# Nanobody edits against a HigA-family antidote protein

The target is an addiction module antidote protein of the HigA family, from Prevotellaceae.

Target sequence: MAVHPGMMIKPELDERGISQKEFAKILGTQPSHLSEVLNGKRALTTELAVKIENAIGLPAKILLSAQTQYELESTVEDNQHETVALTIPVRDRNLLQELVRKFGWACVF

Starting nanobody, numbered sequentially along the chain: QVQLVESGGGLVQAGGSLRLSCAASGSISGILLTGWYRQAPGKQRELVAVILRDGRTVYADSVEGRSTISSDNAKNTVYLQLSSLKPEDTAVYYCNANERRPEGGYGYSDYWGQGTQVTVSS

In silico complex, binder last:
Amino acid sequence: MAVHPGMMIKPELDERGISQKEFAKILGTQPSHLSEVLNGKRALTTELAVKIENAIGLPAKILLSAQTQYELESTVEDNQHETVALTIPVRDRNLLQELVRKFGWACVF
Amino acid sequence: QVQLVESGGGLVQAGGSLRLSCAASGSISGILLTGWYRQAPGKQRELVAVILRDGRTVYADSVEGRSTISSDNAKNTVYLQLSSLKPEDTAVYYCNANERRPEGGYGYSDYWGQGTQVTVSS
């Protein structure tokens, strides 16, 4: 299954006790817009990714990479079987380990 | 390293007020978000209030109009003023801060205080 940014964001909100309504207020966006992004129905923009990082610490680069990988896997699965590998810079390996611990291997790009 | 210490909790009568403090020690130059959360026995943790780096504040519906979050950067302290307290406000109150790693990129540190008990009697 393809991983989208909402799969990383929702568990973080639940752990902190932040509702999606409250999070929309924090981000300055409409609750329906946020819901669509979190459910993979709307693309995560750079602007929104930066706001999410500033609010809960999930790096915008990771969220945007997940969005891009999600779109690529959806297109490749429709037309042909290909695996796209992402290389995580060495200095970010601690973050990768924390993401895998919190979210499982489904968030590996 | 950042350490967060909450204070100001206690027992108060319904309708009363309390001012909670969250003092940060250590380097706080990279703090992204400071907020207050609470957890009552048998319930999930819930947001109470946050203050953003740009000064905007957001409150949970349950406390809007009855709470004020503020910061004193000179003292590295964030305050939560609670007024018109109700028995439903009884909980352990925690402060939280996120710190972006100095190098940028894919890193953050998440800090929570030990909690301060607020008990509101009827």

All structures and binding effects here are computed estimates that no experiment has tested.

## CDR3 and CDR2 at the target's helices

Problem: Binder Asn98, in CDR3, only grazes target Arg16, Ala55, Ile56 and Gly57. What does changing asparagine 98 to leucine do?

Solution: The mutant is a better predicted binder and becomes the current lead. Leu98 packs against target Ile56, although binder Tyr106 leaves target Pro59. A hydrocarbon side chain probably suits the nonpolar isoleucine better than an amide does.

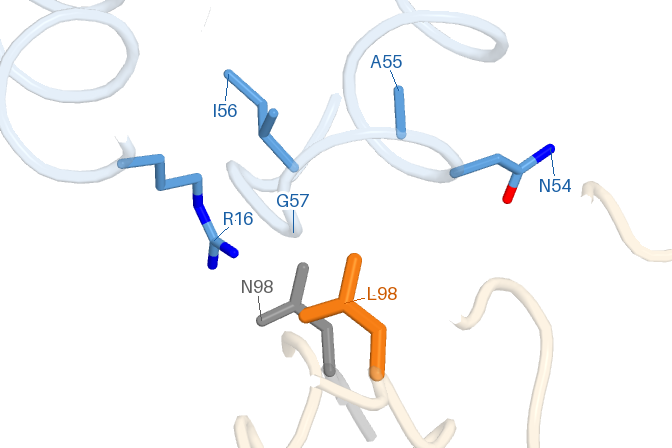
Asparagine 98 (gray) to leucine (orange), with target residues in blue, including Arg16, Ile56 and Gly57. Dashes in these pictures mark polar contacts in a single prediction; the discussion ignores those that don't recur across predictions.

Problem: Binder Arg56, in CDR2, hydrogen-bonds to the backbone of target Lys25 and Ile26. How does arginine 56 to glutamine fare?

Solution: The edit is predicted to be harmless but brings no gain, so it is not kept. Gln56 has no lasting contact, and binder Val50 leaves target Ile26. New packing, of binder Arg45 on target Arg16 and binder Tyr106 on target Pro59 and Lys61, may compensate.

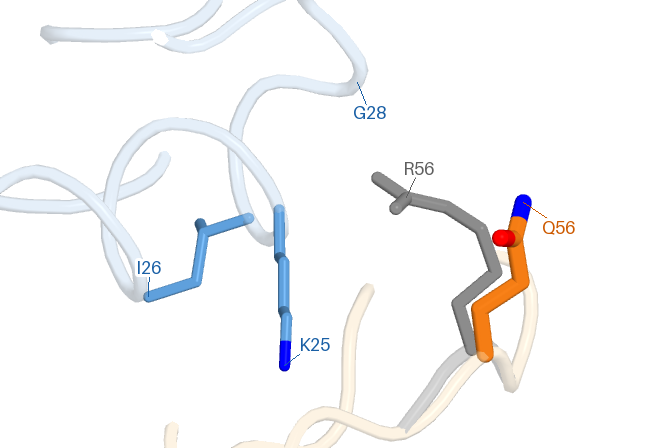
Arginine 56 to glutamine, with target Lys25, Ile26 and Gly28.

Problem: Binder Val58, in CDR2, rests against target Lys25 and Ile26. What follows from valine 58 to lysine?

Solution: This is a far poorer predicted binder, with no reliable bound structure. Lysine probably fits the nonpolar contact badly, and its positive charge would sit near target Lys25.

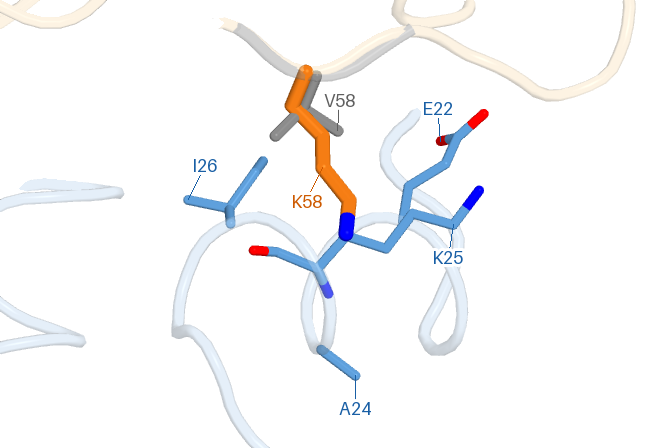
Valine 58 to lysine, overlaid on the earlier pose, with target Glu22, Lys25 and Ile26.

Problem: Binder Leu52, also in CDR2, just brushes target Ile26. What about leucine 52 to asparagine?

Solution: The edit is expected to hurt badly, and the binder's placement becomes uncertain. So light a contact hardly explains this; leucine may also support the loop's shape.

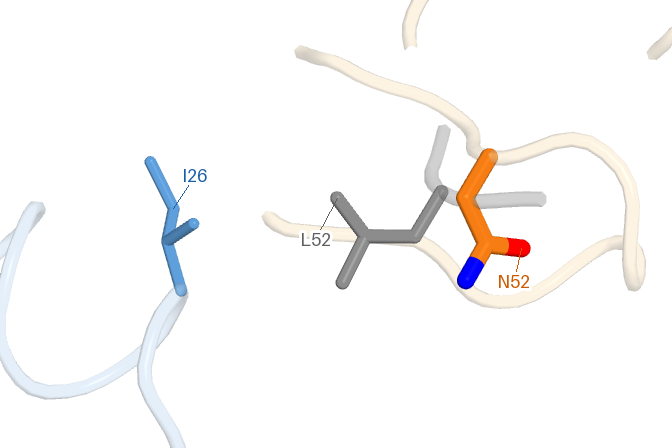
Leucine 52 to asparagine, overlaid on the earlier pose, with target Ile26.

Problem: With binder Val58 lying on target Lys25 and Ile26, what is the effect of valine 58 to glutamine?

Solution: It is predicted to be very harmful and yields no dependable complex. Glutamine is neutral, so charge alone cannot explain both results here. The site appears to prefer a compact, nonpolar side chain.

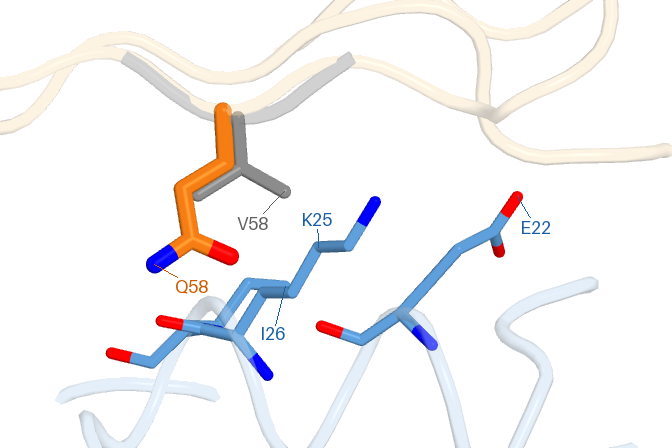
Valine 58 to glutamine, overlaid on the earlier pose, with target Glu22, Lys25 and Ile26.

## Along CDR3

Problem: Binder Asp110 forms a salt bridge with target Arg16. What does aspartate 110 to glutamine do?

Solution: The mutant is a much poorer predicted binder and finds no convincing position on the target. A neutral amide cannot replace the charge pairing, which likely anchors CDR3.

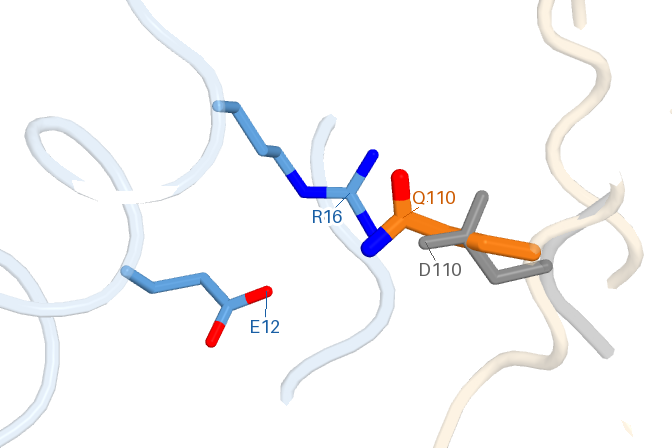
Aspartate 110 to glutamine, overlaid on the earlier pose, with target Glu12 and Arg16.

Problem: Binder Leu98 packs against target Ile56. How does leucine 98 to threonine compare?

Solution: The edit is expected to hurt and is dropped. Thr98 touches and hydrogen-bonds to target Arg16, while binder Arg45 and Tyr108 gain hydrogen bonds to the target's Glu15 backbone and Glu12, respectively. These apparently do not repay the lost packing on target Ile56.

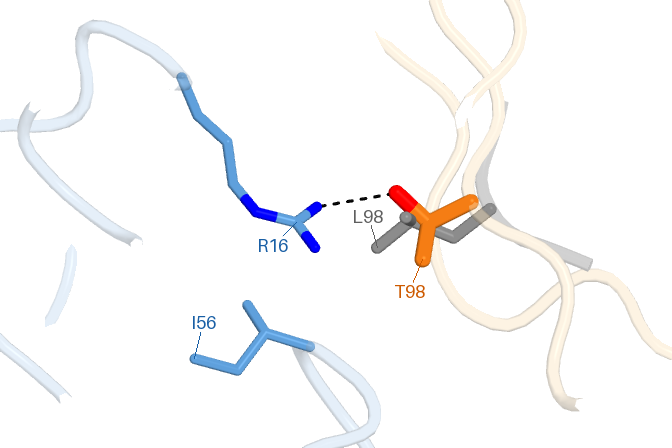
Leucine 98 to threonine, with the earlier binder overlaid on the new pose, beside target Arg16 and Ile56.

Problem: In the current lead, binder Tyr106 has no persistent target contact. What comes of tyrosine 106 to glycine?

Solution: The edit is predicted to be helpful and joins Leu98 in the current lead. Gly106 makes no steady contact either, so contacts do not explain the gain. Glycine may let the loop settle more easily.

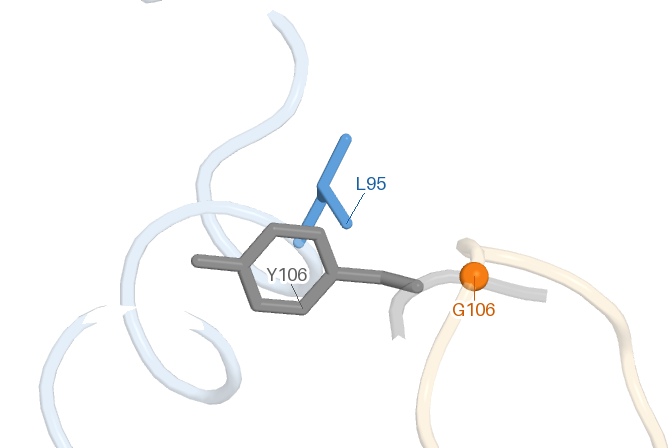
Tyrosine 106 to glycine, with the earlier binder overlaid on the new pose, beside target Leu95.

## Around target Ile26 and Glu53

Problem: Binder Arg56 donates hydrogen bonds to the backbone of target Lys25 and Ile26. What happens with arginine 56 to phenylalanine?

Solution: Predicted binding is far poorer, and no trustworthy complex emerges. Glutamine lost these bonds harmlessly, so the likelier trouble is a bulky, nonpolar ring beside polar backbone groups.

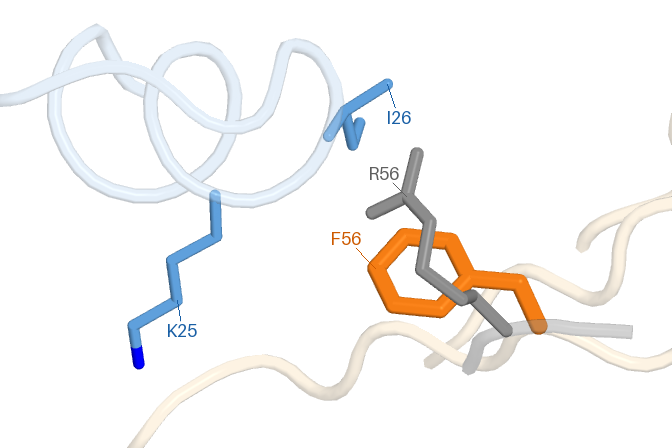
Arginine 56 to phenylalanine, overlaid on the earlier pose, with target Lys25 and Ile26.

Problem: Binder Leu52 makes only glancing contact with target Ile26. How does leucine 52 to phenylalanine turn out?

Solution: It is expected to hurt greatly, leaving the binding arrangement in doubt. With asparagine also disfavored, this position seems to need leucine's shape as well as its nonpolar character.

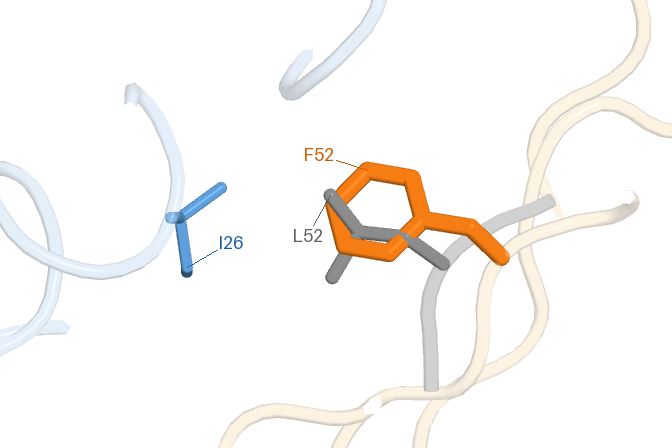
Leucine 52 to phenylalanine, with target Ile26.

Problem: Binder Tyr108, in CDR3, hydrogen-bonds to target Glu53 and packs against it and target Gly57. What does tyrosine 108 to histidine do?

Solution: This better predicted binder becomes the current lead. His108 keeps those contacts and adds a backbone-to-backbone hydrogen bond with target Gly57. Binder Gly107 bonds through its backbone to target Glu53, and binder Arg45 and Leu52 pack on target Arg16 and Ile26, respectively, though binder Leu32 leaves target Asn54. The smaller ring probably lets the loop sit closer.

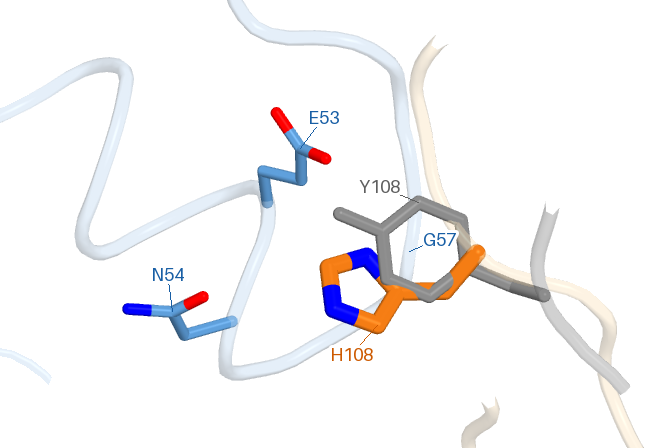
Tyrosine 108 to histidine, with target Glu53, Asn54 and Gly57.

Problem: Binder Leu33, in CDR1, now has no sustained target contact. What results from leucine 33 to asparagine?

Solution: The edit is predicted to be neutral and is not carried forward. Asn33 hydrogen-bonds to the backbone of target Asn54 and Ala55, and binder Leu32 regains target Asn54. However, the new backbone bonds of binder Gly107 and His108 disappear, as does binder Leu47's packing on target Ile18. Gains and losses seem to cancel.

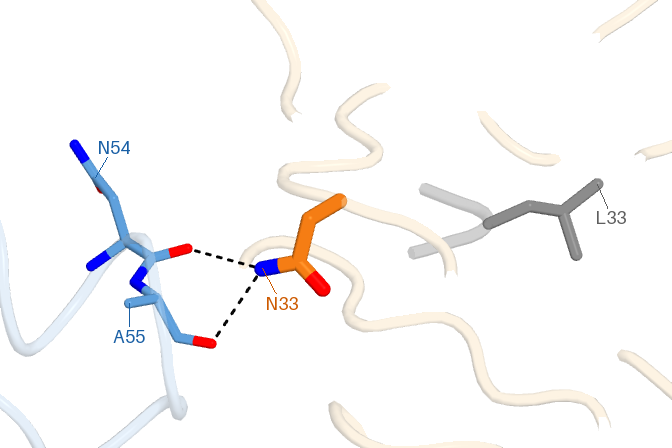
Leucine 33 to asparagine, with the earlier binder overlaid on the new pose, beside target Asn54 and Ala55.

## The CDR2 and CDR3 loops

Problem: Binder Leu52 now packs against target Ile26. How does leucine 52 to phenylalanine fare in this setting?

Solution: Again it is predicted to be very harmful, with no well-defined complex. The larger ring may crowd a space that leucine fits.

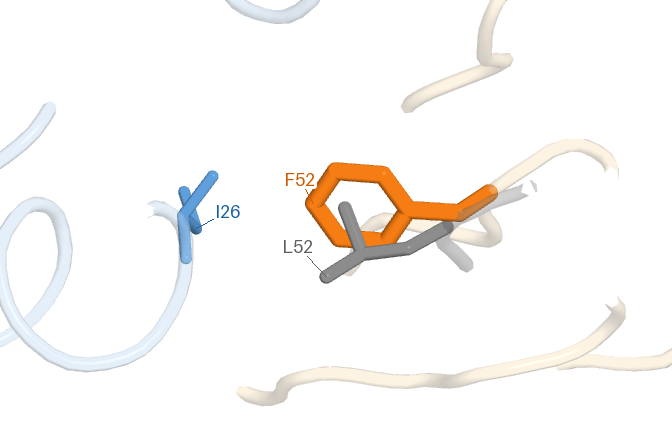
Leucine 52 to phenylalanine, overlaid on the earlier pose, with target Ile26.

Problem: Binder Arg56 still bonds to the backbone of target Lys25 and Ile26. What does arginine 56 to phenylalanine do with His108 present?

Solution: The mutant remains a far poorer predicted binder, without a reliable placement. The change in CDR3 apparently does nothing to accommodate a ring here.

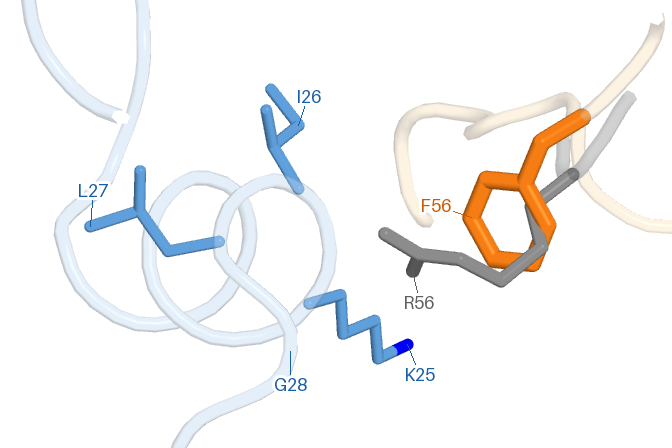
Arginine 56 to phenylalanine, overlaid on the earlier pose, with target Lys25, Ile26, Leu27 and Gly28.

Problem: At that same contact with the target backbone, what about arginine 56 to proline?

Solution: This edit is expected to hurt severely and gives no credible bound structure. Proline cannot donate hydrogen bonds and may distort CDR2. Only flexible, polar side chains have been tolerated here.

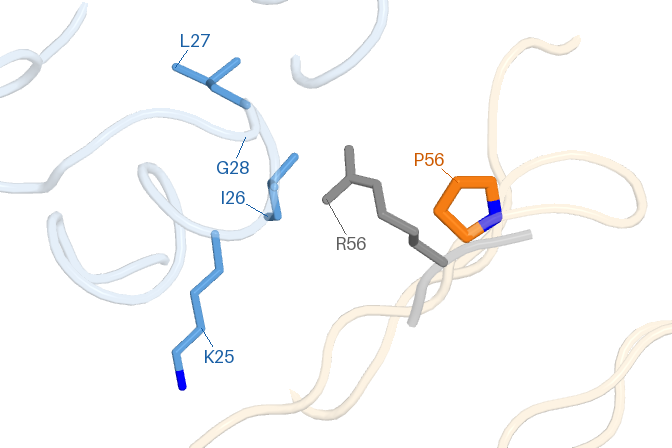
Arginine 56 to proline, overlaid on the earlier pose, with target Lys25, Ile26, Leu27 and Gly28.

Problem: Binder Glu103, in CDR3, makes no regular target contact. What follows from glutamate 103 to tyrosine?

Solution: The mutant is a poorer predicted binder and is set aside. Tyr103 gains no steady contact, so the interface offers no explanation. An effect on loop shape or overall charge is possible.

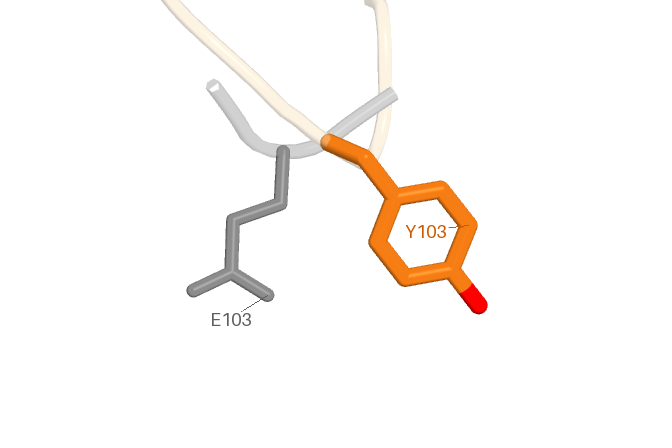
Glutamate 103 to tyrosine, with no target residue close enough to draw.

Problem: Binder Leu98 sits against target Ile56 and Gly57. What is the effect of returning leucine 98 to asparagine?

Solution: It is predicted to be very harmful. Asn98 hydrogen-bonds to the backbone of target Glu53, Asn54 and Ala55, and binder Leu32 and Leu33 gain packing. Yet binder Gly107 and His108 lose their hydrogen bonds to target Glu53, and binder Leu52 leaves target Ile26. As with threonine, new polar bonds seem a poor exchange for leucine's packing.

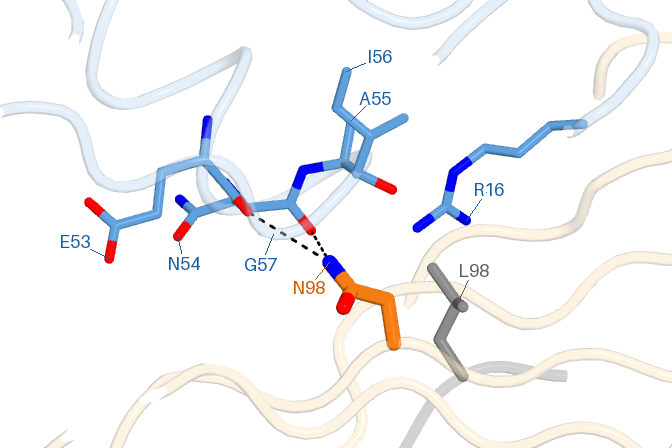
Leucine 98 to asparagine, with target Arg16, Glu53, Asn54, Ala55, Ile56 and Gly57.

## What this target wants

The best design carries asparagine 98 to leucine, tyrosine 106 to glycine and tyrosine 108 to histidine. It is a far better predicted binder than the start, though its modeled interface is only moderately certain.

Its sequence: QVQLVESGGGLVQAGGSLRLSCAASGSISGILLTGWYRQAPGKQRELVAVILRDGRTVYADSVEGRSTISSDNAKNTVYLQLSSLKPEDTAVYYCNALERRPEGGGGHSDYWGQGTQVTVSS

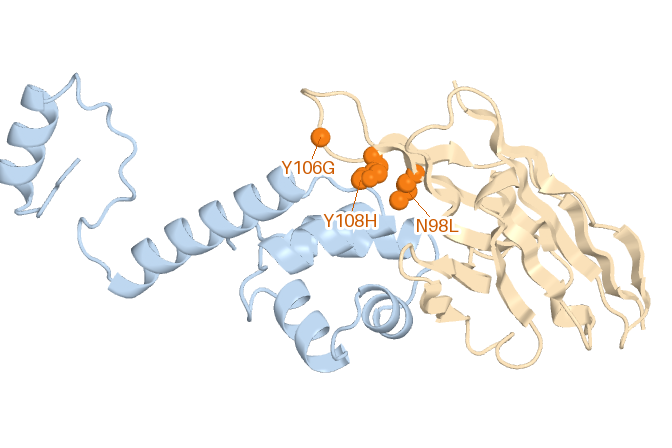
The whole final complex, with the target pale blue, the binder pale orange and the changed side chains as orange spheres.

In CDR3, the predictions favor nonpolar Leu98 against target Ile56 and Gly57, a small hydrogen-bonding ring at 108 beside target Glu53, and negatively charged Asp110 opposite target Arg16. They also favor glycine over tyrosine at 106, for unclear reasons.

In CDR2, they favor the aliphatic Leu52 and Val58 around target Ile26, with a flexible, polar residue at 56. Binder Val50 shares that patch. In the framework, Tyr37 and Arg45 pack on target Arg16, Leu47 bonds backbone to backbone with target Gly17, and Asp61 pairs with target Lys21. None of these five positions was edited, so their requirements are untested.

The predictions argue against polar replacements at binder positions 52, 58 and 98, phenylalanine at 52 or 56, proline at 56, tyrosine at 103 and loss of the charge at 110. An added hydrogen bond is not expected to help when it costs the packing or bonds already in place.